Nanobody variants against the HigA antidote protein

The starting design is a 126-residue nanobody that sits with all three CDRs against a largely helical surface of a bacterial addiction module antidote protein of the HigA family. All structures and binding outcomes here are computed, not measured.

Target: MATTHAVADAPPGEILLEEFMAPLGLSQNALGRALRVPPRRINEIVHGKRSITPDTALRLARYFGTSAQFWLNVQQNYDLAKSQRELDSVLADIVPHPDVAA

Starting design: EVQLLESGGGLVQPGGSLRLSCAASGFTVPYSFLSWVRQAPGKGPEWVSGIIWIDGTTYYADSVQGRFTISRDNSKNTLYLQMNSLRAEDTAVYYCARSKPALARRAMRRGDFDSRGQGTLVTVSS

The predicted pose of the binder on its target:
Amino acid sequence: MATTHAVADAPPGEILLEEFMAPLGLSQNALGRALRVPPRRINEIVHGKRSITPDTALRLARYFGTSAQFWLNVQQNYDLAKSQRELDSVLADIVPHPDVAA
Amino acid sequence: EVQLLESGGGLVQPGGSLRLSCAASGFTVPYSFLSWVRQAPGKGPEWVSGIIWIDGTTYYADSVQGRFTISRDNSKNTLYLQMNSLRAEDTAVYYCARSKPALARRAMRRGDFDSRGQGTLVTVSS
């Protein structure tokens, strides 16, 4: 197994804050108003207390001109990487099905 | 450190094809808008094509639409530009460039990028 560059596992709130809000000069309150959601939702996403759901992904996509899939991919990559680290020893104990093992 | 390493340039006849490559490292490639920008002798830079890496959304300048194809290989962190039906006016140094996804429209309009490579020369001549 090649060393995996952990390029796509940044927390979604960090991506939202650093790659979108900061470059565009947006506060959390301003974004909440723009997306028509309570600012608490934005705050919780930024601080890692709330996941980006399809509802939020659609609102972000509309506002920032991305696809909704962009946001869902960001969230999924983070969740997968985190779960991989937490399950490392458990996964090592799972024996691949013989018909898929090489 | 950010590295963008272009290759694949050369001399080709009008109507010919070339494929450019850009090896990317030292930054979070999935969260980037990666572009090809060209600069002909004596002219300013011209944005050619771009891709938002993580979702695969592609963009093309009108001057190259239908002739050029941008693509990427996730396993190699490599950006490609397939250039078909080349014309003399496509002669330029082609650069690979990076910008934040939030700024993709500005990058396409103004050519504002936070990094670019050294470039690879494409010459289209008889």
């Amino acid at each position: 197994m090649a060393t995996t560059h952990a390029v796509a596992d940044a927390p979604p709130g960090e991506i939202l804050l650093e790659e979108f809000m900061a470059p565009l000069g947006l506060s959390q309150n301003a974004l909440g108003r723009a997306l028509r959601v309570p600012p608490r939702r934005i705050n919780e996403i930024v601080h890692g207390k709330r996941s980006i759901t399809p509802d939020t992904a659609l609102r972000l996509a509309r506002y920032f001109g991305t696809s909704a899939q962009f946001w869902l991919n960001v969230q999924q990559n983070y969740d997968l990487a985190k779960s991989q680290r937490e399950l490392d020893s458990v996964l090592a104990d799972i024996v691949p099905h013989p018909d898929v093992a090489a | 450190e950010v590295q963008l390493l272009e290759s694949g340039g050369g001399l080709v006849q009008p109507g010919g094809s070339l494929r450019l490559s850009c090896a990317a490292s030292g930054f979070t490639v999935p969260y980037s808008f990666l572009s090809w920008v060209r600069q002909a002798p004596g002219k300013g830079p011209e944005w050619v094509s771009g891709i938002i890496w993580i979702d695969g959304t592609t963009y093309y300048a009108d001057s190259v639409q239908g002739r050029f194809t941008i693509s990427r290989d996730n396993s190699k962190n490599t950006l490609y530009l397939q250039m078909n039906s080349l014309r003399a006016e496509d002669t330029a140094v082609y650069y690979c460039a990076r910008s934040k996804p939030a700024l993709a429209r500005r990058a396409m309009r103004r050519g504002d990028f936070d990094s670019r490579g050294q470039g690879t020369l494409v010459t289209v001549s008889s």

Numbering runs sequentially along each chain and follows no antibody scheme. In the binder's CDR1, T28 and P30 rest on target V7 and A8, while Y31 hydrogen bonds to the backbone of target A8 and A10 and lies against I15 and V74. In CDR2, I52, I54 and D55 gather around target F70, with hydrogen bonds from D55 to target S67 and from the I54 backbone to target N73. In CDR3, K100 forms a salt bridge with target E19, and P101, A102 and L103 cover the target's hydrophobic F20, P23 and L24. Every change is made in the binder, on the best design so far, called the parent sequence.

1. Changing Y to M at position 31, D to L at position 55 and P to R at position 101 is expected to reduce affinity. The mutant has no reliable pose. Methionine and leucine cannot make the old side-chain hydrogen bonds, and arginine brings charge to where proline meets target F20 and F70, so any of the three could be responsible.

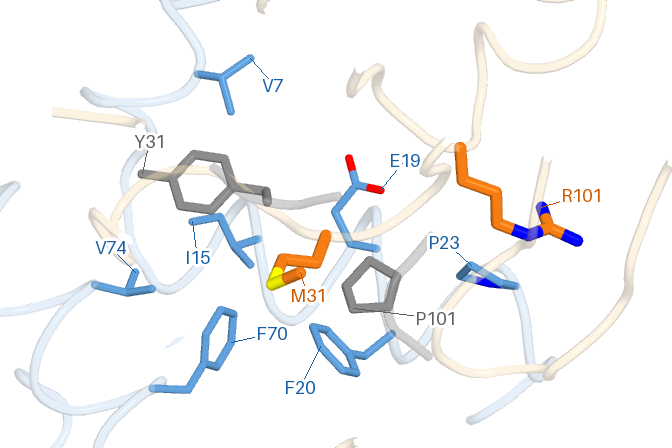
Y to M at position 31 and P to R at position 101 near target I15, F20 and F70, with old side chains gray, new ones orange and target residues blue. Only one of the repeated predictions is pictured each time, with dashes for its possible hydrogen bonds; the description keeps to bonds found in a majority of the models.

2. The pairing of Y to D at position 31 with K to R at position 100 is predicted to be deleterious. Its placement is uncertain. Arginine could in principle keep the salt bridge to target E19, which makes the loss of the ring against target I15 and V74 the likelier cause.

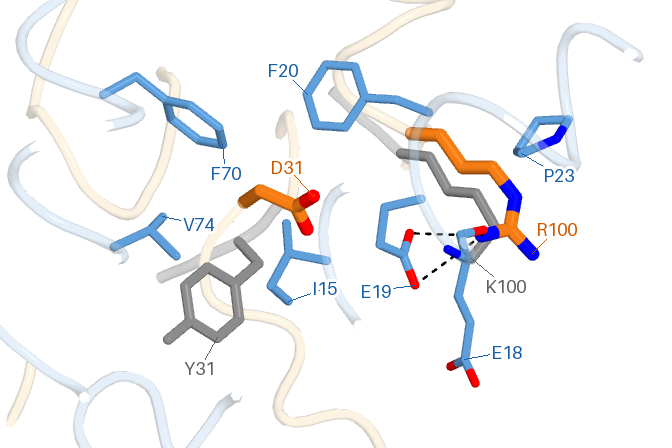
Y to D at position 31 and K to R at position 100, with target I15, E19 and V74.

3. On its own, Y to R at position 31 is expected to reduce affinity. No dependable binding mode emerges. Arginine can donate hydrogen bonds, but its flexible, charged chain is probably a poor substitute for a ring lying among target A8, A10, I15 and V74.

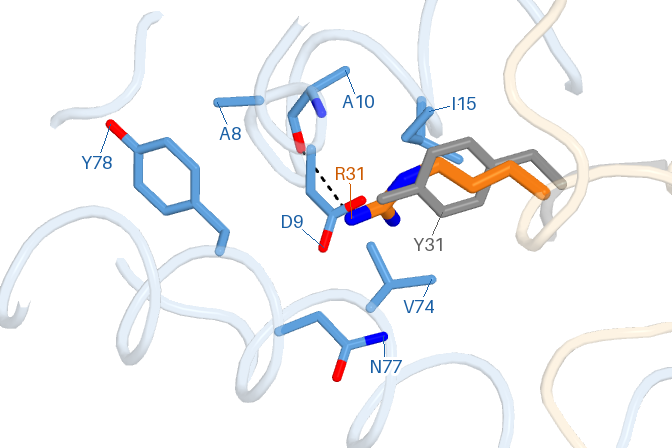
Y to R at position 31, beside target A8, A10, I15 and V74.

4. Introducing P to W at position 30 and A to W at position 102 is predicted to be deleterious. The small original residues fit against target A8 and against target F20 and L24, respectively. Tryptophan may crowd either site, though the pose is too uncertain to tell.

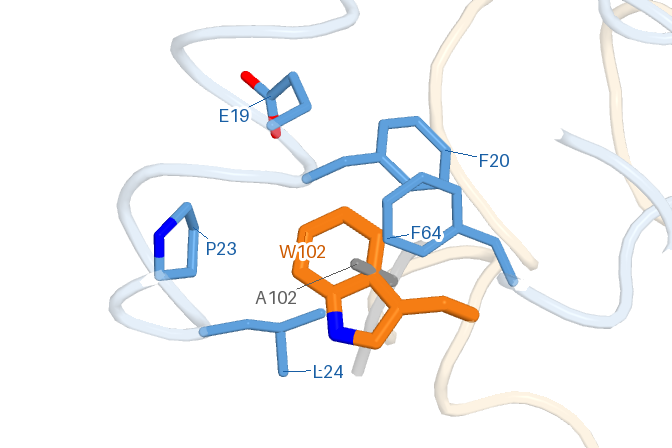
A to W at position 102, with target F20, L24 and F64.

5. A single change, L to W at position 103, is expected to enhance affinity. Leucine touches only target P23, whereas the indole spans P23 and L24. The wider hydrophobic cover plausibly outweighs a lost hydrogen bond between binder Y31 and target A8. This mutant becomes the parent sequence.

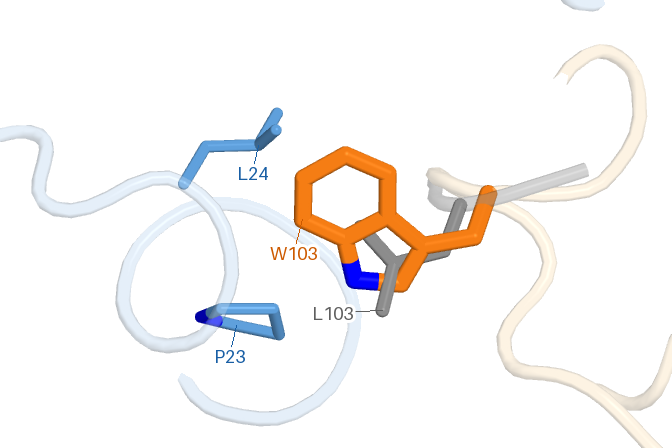
L to W at position 103, beside target P23 and L24.

6. Together, G to E at position 26, P to S at position 30 and R to E at position 105 are expected to reduce affinity sharply. In the parent, P30 rests on target A6 and A8, while G26 and R105 only graze target H5 and G65. The mutant cannot be placed reliably, and either a looser CDR1 or the added negative charge might contribute.

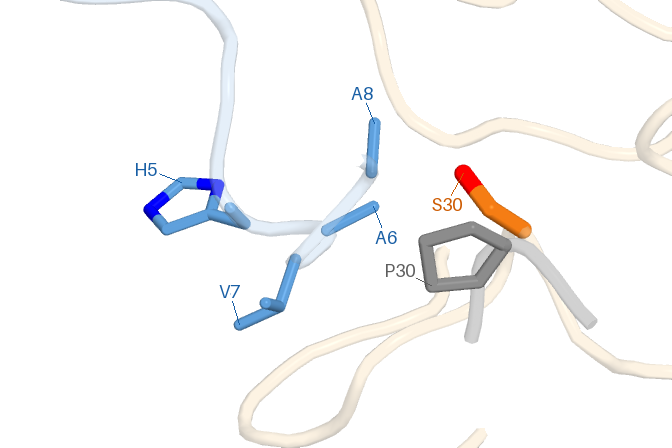
P to S at position 30, along target H5 through A8.

7. The combination of I to L at position 54, A to G at position 102 and W to L at position 103 is predicted to be beneficial. L54 keeps the contacts with target F70, N73 and V74. G102 trades packing against target F20 and L24 for a backbone-to-backbone hydrogen bond with target E19, and the restored L103 now reaches both target P23 and L24. Binder Y31 regains its bond to target A8, and binder Y59 bonds to the backbone of target G65. Binder R98 loses a salt bridge to target E19, and binder P101 leaves target F70. Glycine may let CDR3 settle closer, but its effect is not isolated. All three changes carry forward.

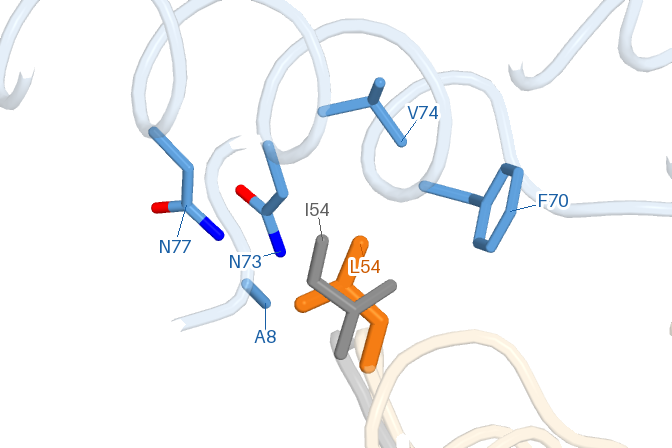
I to L at position 54, with target F70, N73 and V74.

8. With Y to D at position 31 and P to A at position 101, the mutant is predicted to be strongly deleterious. It has no trustworthy pose. Both side chains shrink, presumably giving up the tyrosine's hold on target A8 through A10 and the proline's fit against target E19 and F20.

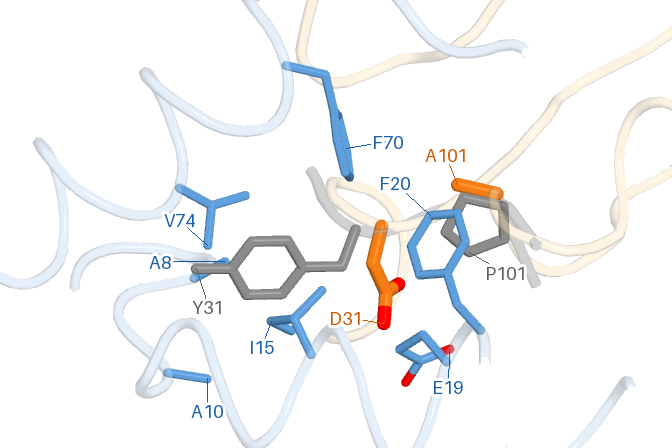
Y to D at position 31 and P to A at position 101, near target A10, I15 and F20.

9. Changing D to H at position 55, Y to L at position 59 and G to Y at position 102 is expected to reduce affinity greatly. The original residues hydrogen bond to target S67, G65 and E19, respectively. All of those bonds are at risk, although the mutant's own contacts remain unresolved.

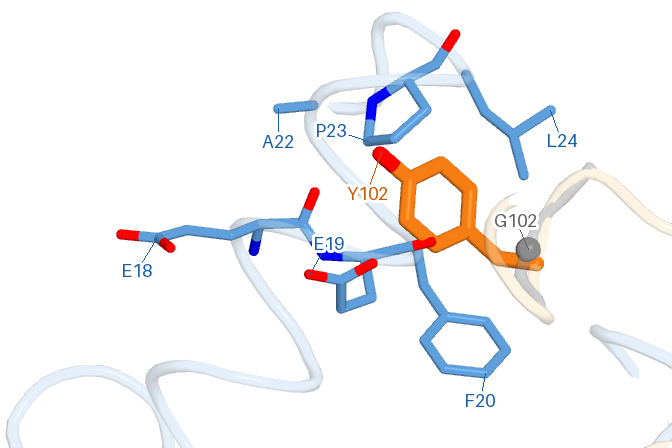
G to Y at position 102, laid onto the parent's pose beside target E19, F20 and P23.

10. A mutant carrying Y to V at position 31, L to H at position 54 and D to I at position 55 is predicted to be strongly deleterious. No clear docking results. Valine and isoleucine lack hydrogen-bonding side chains, and histidine is more polar than the leucine on target F70 and V74, so both CDR1 and CDR2 may suffer.

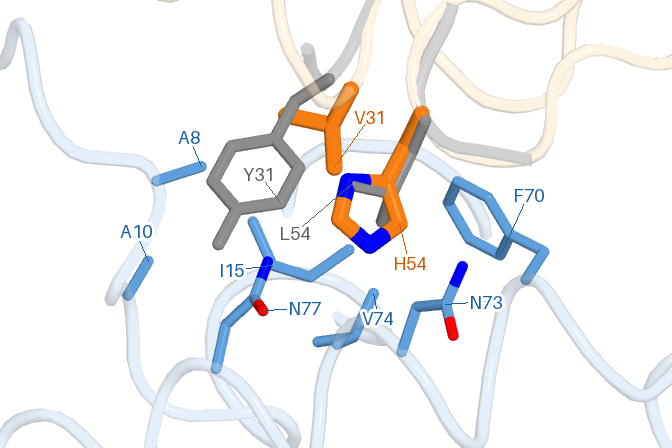
Y to V at position 31 and L to H at position 54, overlaid on the parent's pose near target I15, F70 and V74.

11. The set of T to G at position 28, R to E at position 105 and R to K at position 106 is predicted to be neutral. None of the new residues holds a steady contact, and the bond from R105 to the target G65 backbone disappears. Binder F27, P30 and R98 gain contacts with target A10, A6 and E19, respectively, which may compensate. The parent sequence stays.

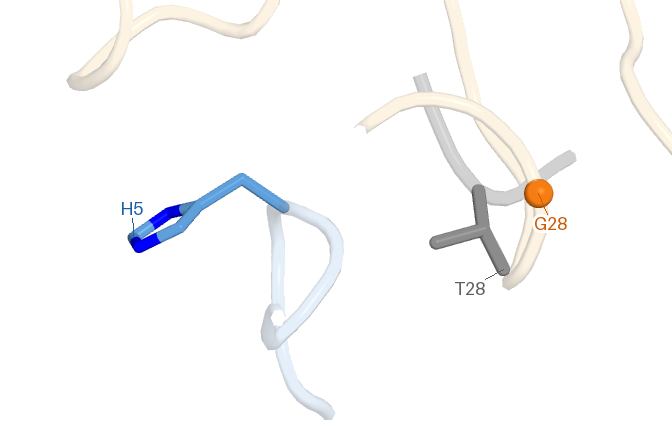
T to G at position 28, near target H5.

12. Combining Y to F at position 31, I to W at position 52 and G to E at position 102 is expected to reduce affinity markedly. Without a reliable pose, the reasons are inferred. Phenylalanine lacks the hydroxyl for bonding to the target backbone, tryptophan may crowd target F70, and glutamate brings like charge toward target E19.

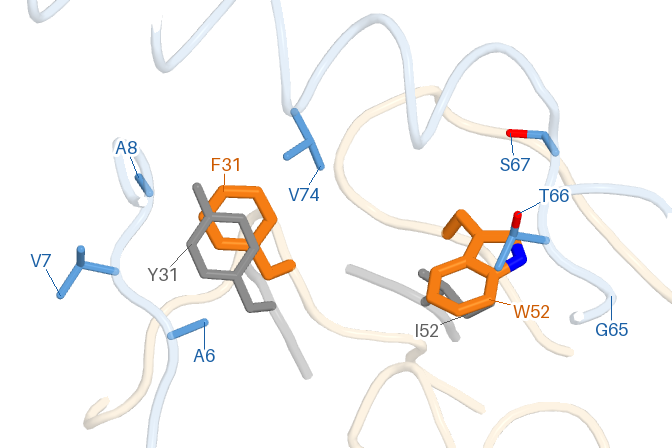
Y to F at position 31 and I to W at position 52, with target A8, S67 and V74.

13. Taken together, L to W at position 54, G to V at position 102 and L to I at position 103 are predicted to be strongly deleterious. The complex is poorly defined. The indole may be too large for the site at target F70, N73 and V74, and adjacent beta-branched residues could restrict the CDR3 backbone.

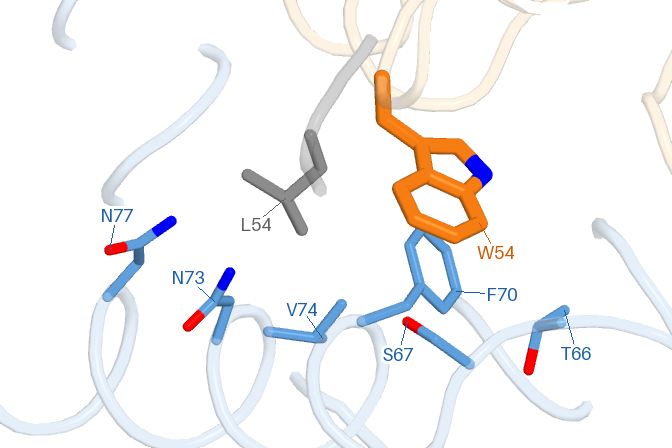
L to W at position 54, beside target F70, N73 and V74.

14. Changing G to V at position 102 and L to M at position 103 is expected to reduce affinity. V102 meets target F20, L24 and F64 but lacks the backbone bond to E19, and M103 keeps target P23 without L24. Binder P101 shifts from target E19 and F20 to F70, and binder Y59 loses its bond to target G65. The added hydrophobic contact apparently fails to repay the displacement of the loop.

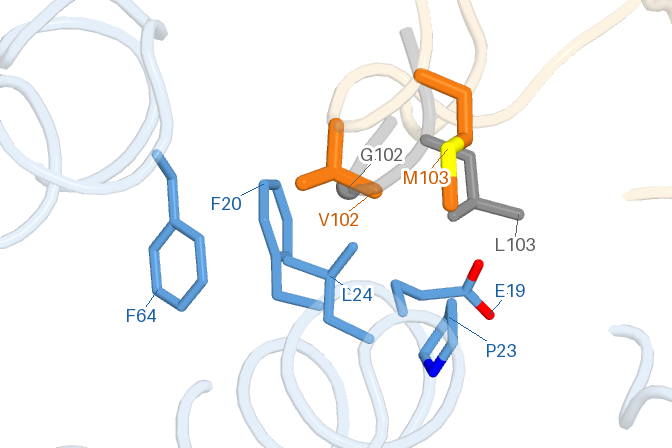
G to V at position 102 and L to M at position 103, with target F20, P23, L24 and F64.

15. Pairing T to G at position 28 with A to F at position 104 is expected to enhance affinity. F104 lies against target G65, where alanine has no steady contact, and G28 gives up only a glancing touch on target H5. Binder F27, R98 and P101 gain contacts with target A10, E19 and F70, respectively, while binder Y59 loses its bond to target G65. A flat ring suits the exposed backbone of a glycine, and G28 also occurs in neutral mutant 11, so F104 is the likelier contributor, though neither is tested alone. Both changes enter the parent sequence.

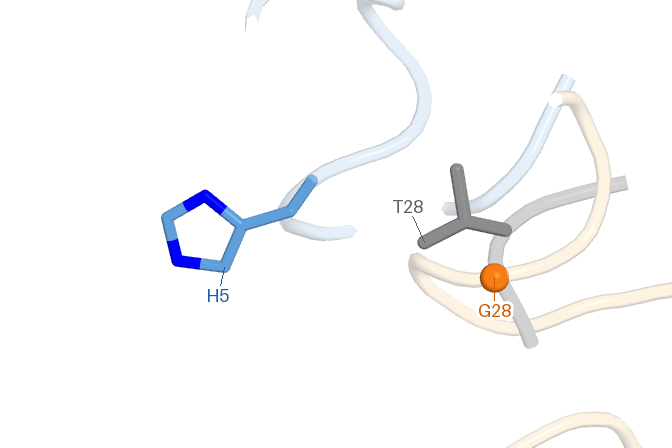
T to G at position 28, shown with target H5.

16. The mutant with Y to H at position 59, G to I at position 102 and L to M at position 103 is predicted to be strongly deleterious. H59 loses only a faint touch on target G65. I102 contacts target F20, P23, L24 and F64 but forfeits the backbone bond to E19, and M103 lets go of target L24. Binder P101 also leaves target E19 and F70, and binder F104 leaves target G65, again suggesting a displaced CDR3.

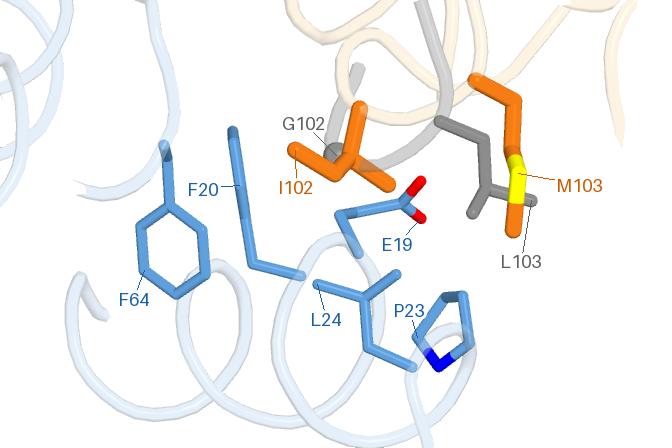
G to I at position 102 and L to M at position 103, near target E19, F20, P23 and L24.

17. By itself, Y to N at position 31 is expected to reduce affinity sharply. Asparagine still touches target I15 but loses the packing against A8 and A10 and the hydrogen bonds to the A8, D9 and A10 backbone. Binder F27 moves from target A10 to T4. A polar group seems insufficient without the ring's reach.

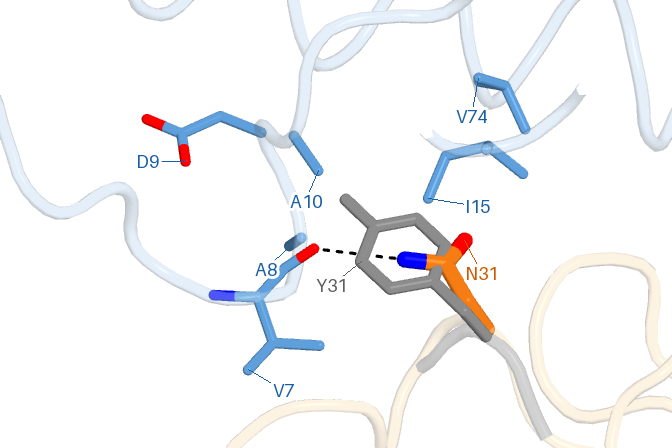
Y to N at position 31, with target A8, D9, A10 and I15.

18. Introducing G to E at position 26, P to R at position 101 and R to Y at position 105 is predicted to be strongly deleterious. The mutant finds no convincing pose. G26 and R105 have little or no target contact in the parent, so suspicion falls on losing the proline seated against target E19, F20 and F70.

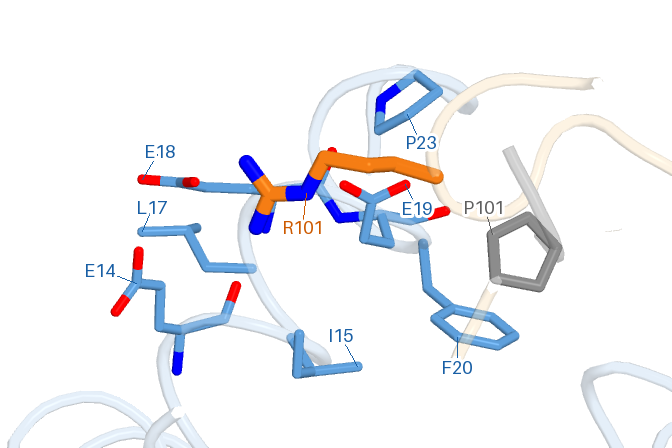
P to R at position 101, superimposed on the parent's pose near target I15, E19 and F20.

The best design is mutant 15, which is predicted to bind far better than the start. It carries T to G at position 28, I to L at position 54, A to G at position 102 and A to F at position 104.

Final design: EVQLLESGGGLVQPGGSLRLSCAASGFGVPYSFLSWVRQAPGKGPEWVSGIIWLDGTTYYADSVQGRFTISRDNSKNTLYLQMNSLRAEDTAVYYCARSKPGLFRRAMRRGDFDSRGQGTLVTVSS

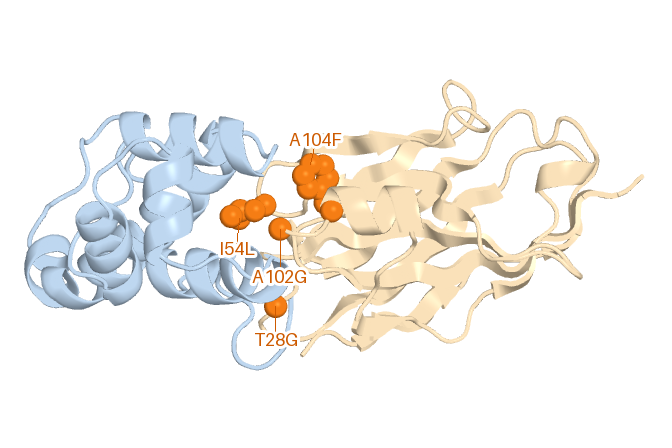
The whole final complex, with the target pale blue, the binder pale orange and the side chains that differ from the start as orange spheres.

Against this target, the predictions most clearly favor tyrosine at binder position 31, where it bonds to the backbone of target A8 through A10 and rests its ring on I15. In CDR2, they favor medium aliphatic residues at 52 and 54 around target F70, with aspartate at 55 bonding to target S67. In CDR3, they favor basic residues at 98 and 100 for target E19, proline at 101, and glycine at 102 for the backbone bond to that same glutamate. Position 103 suits a hydrophobic side chain covering both target P23 and L24, and 104 probably suits an aromatic ring on target G65.

The predictions argue against replacing binder Y31, putting charge at 101, or adding bulk at 52, 54 or 102. Only positions 31 and 103 are tested by single changes, so the other preferences rest on combined changes and modelled contacts. Overall, keeping the hydrogen bonds to the target's A8 through A10 and E19 backbone appears to serve predicted affinity better than filling space with larger side chains.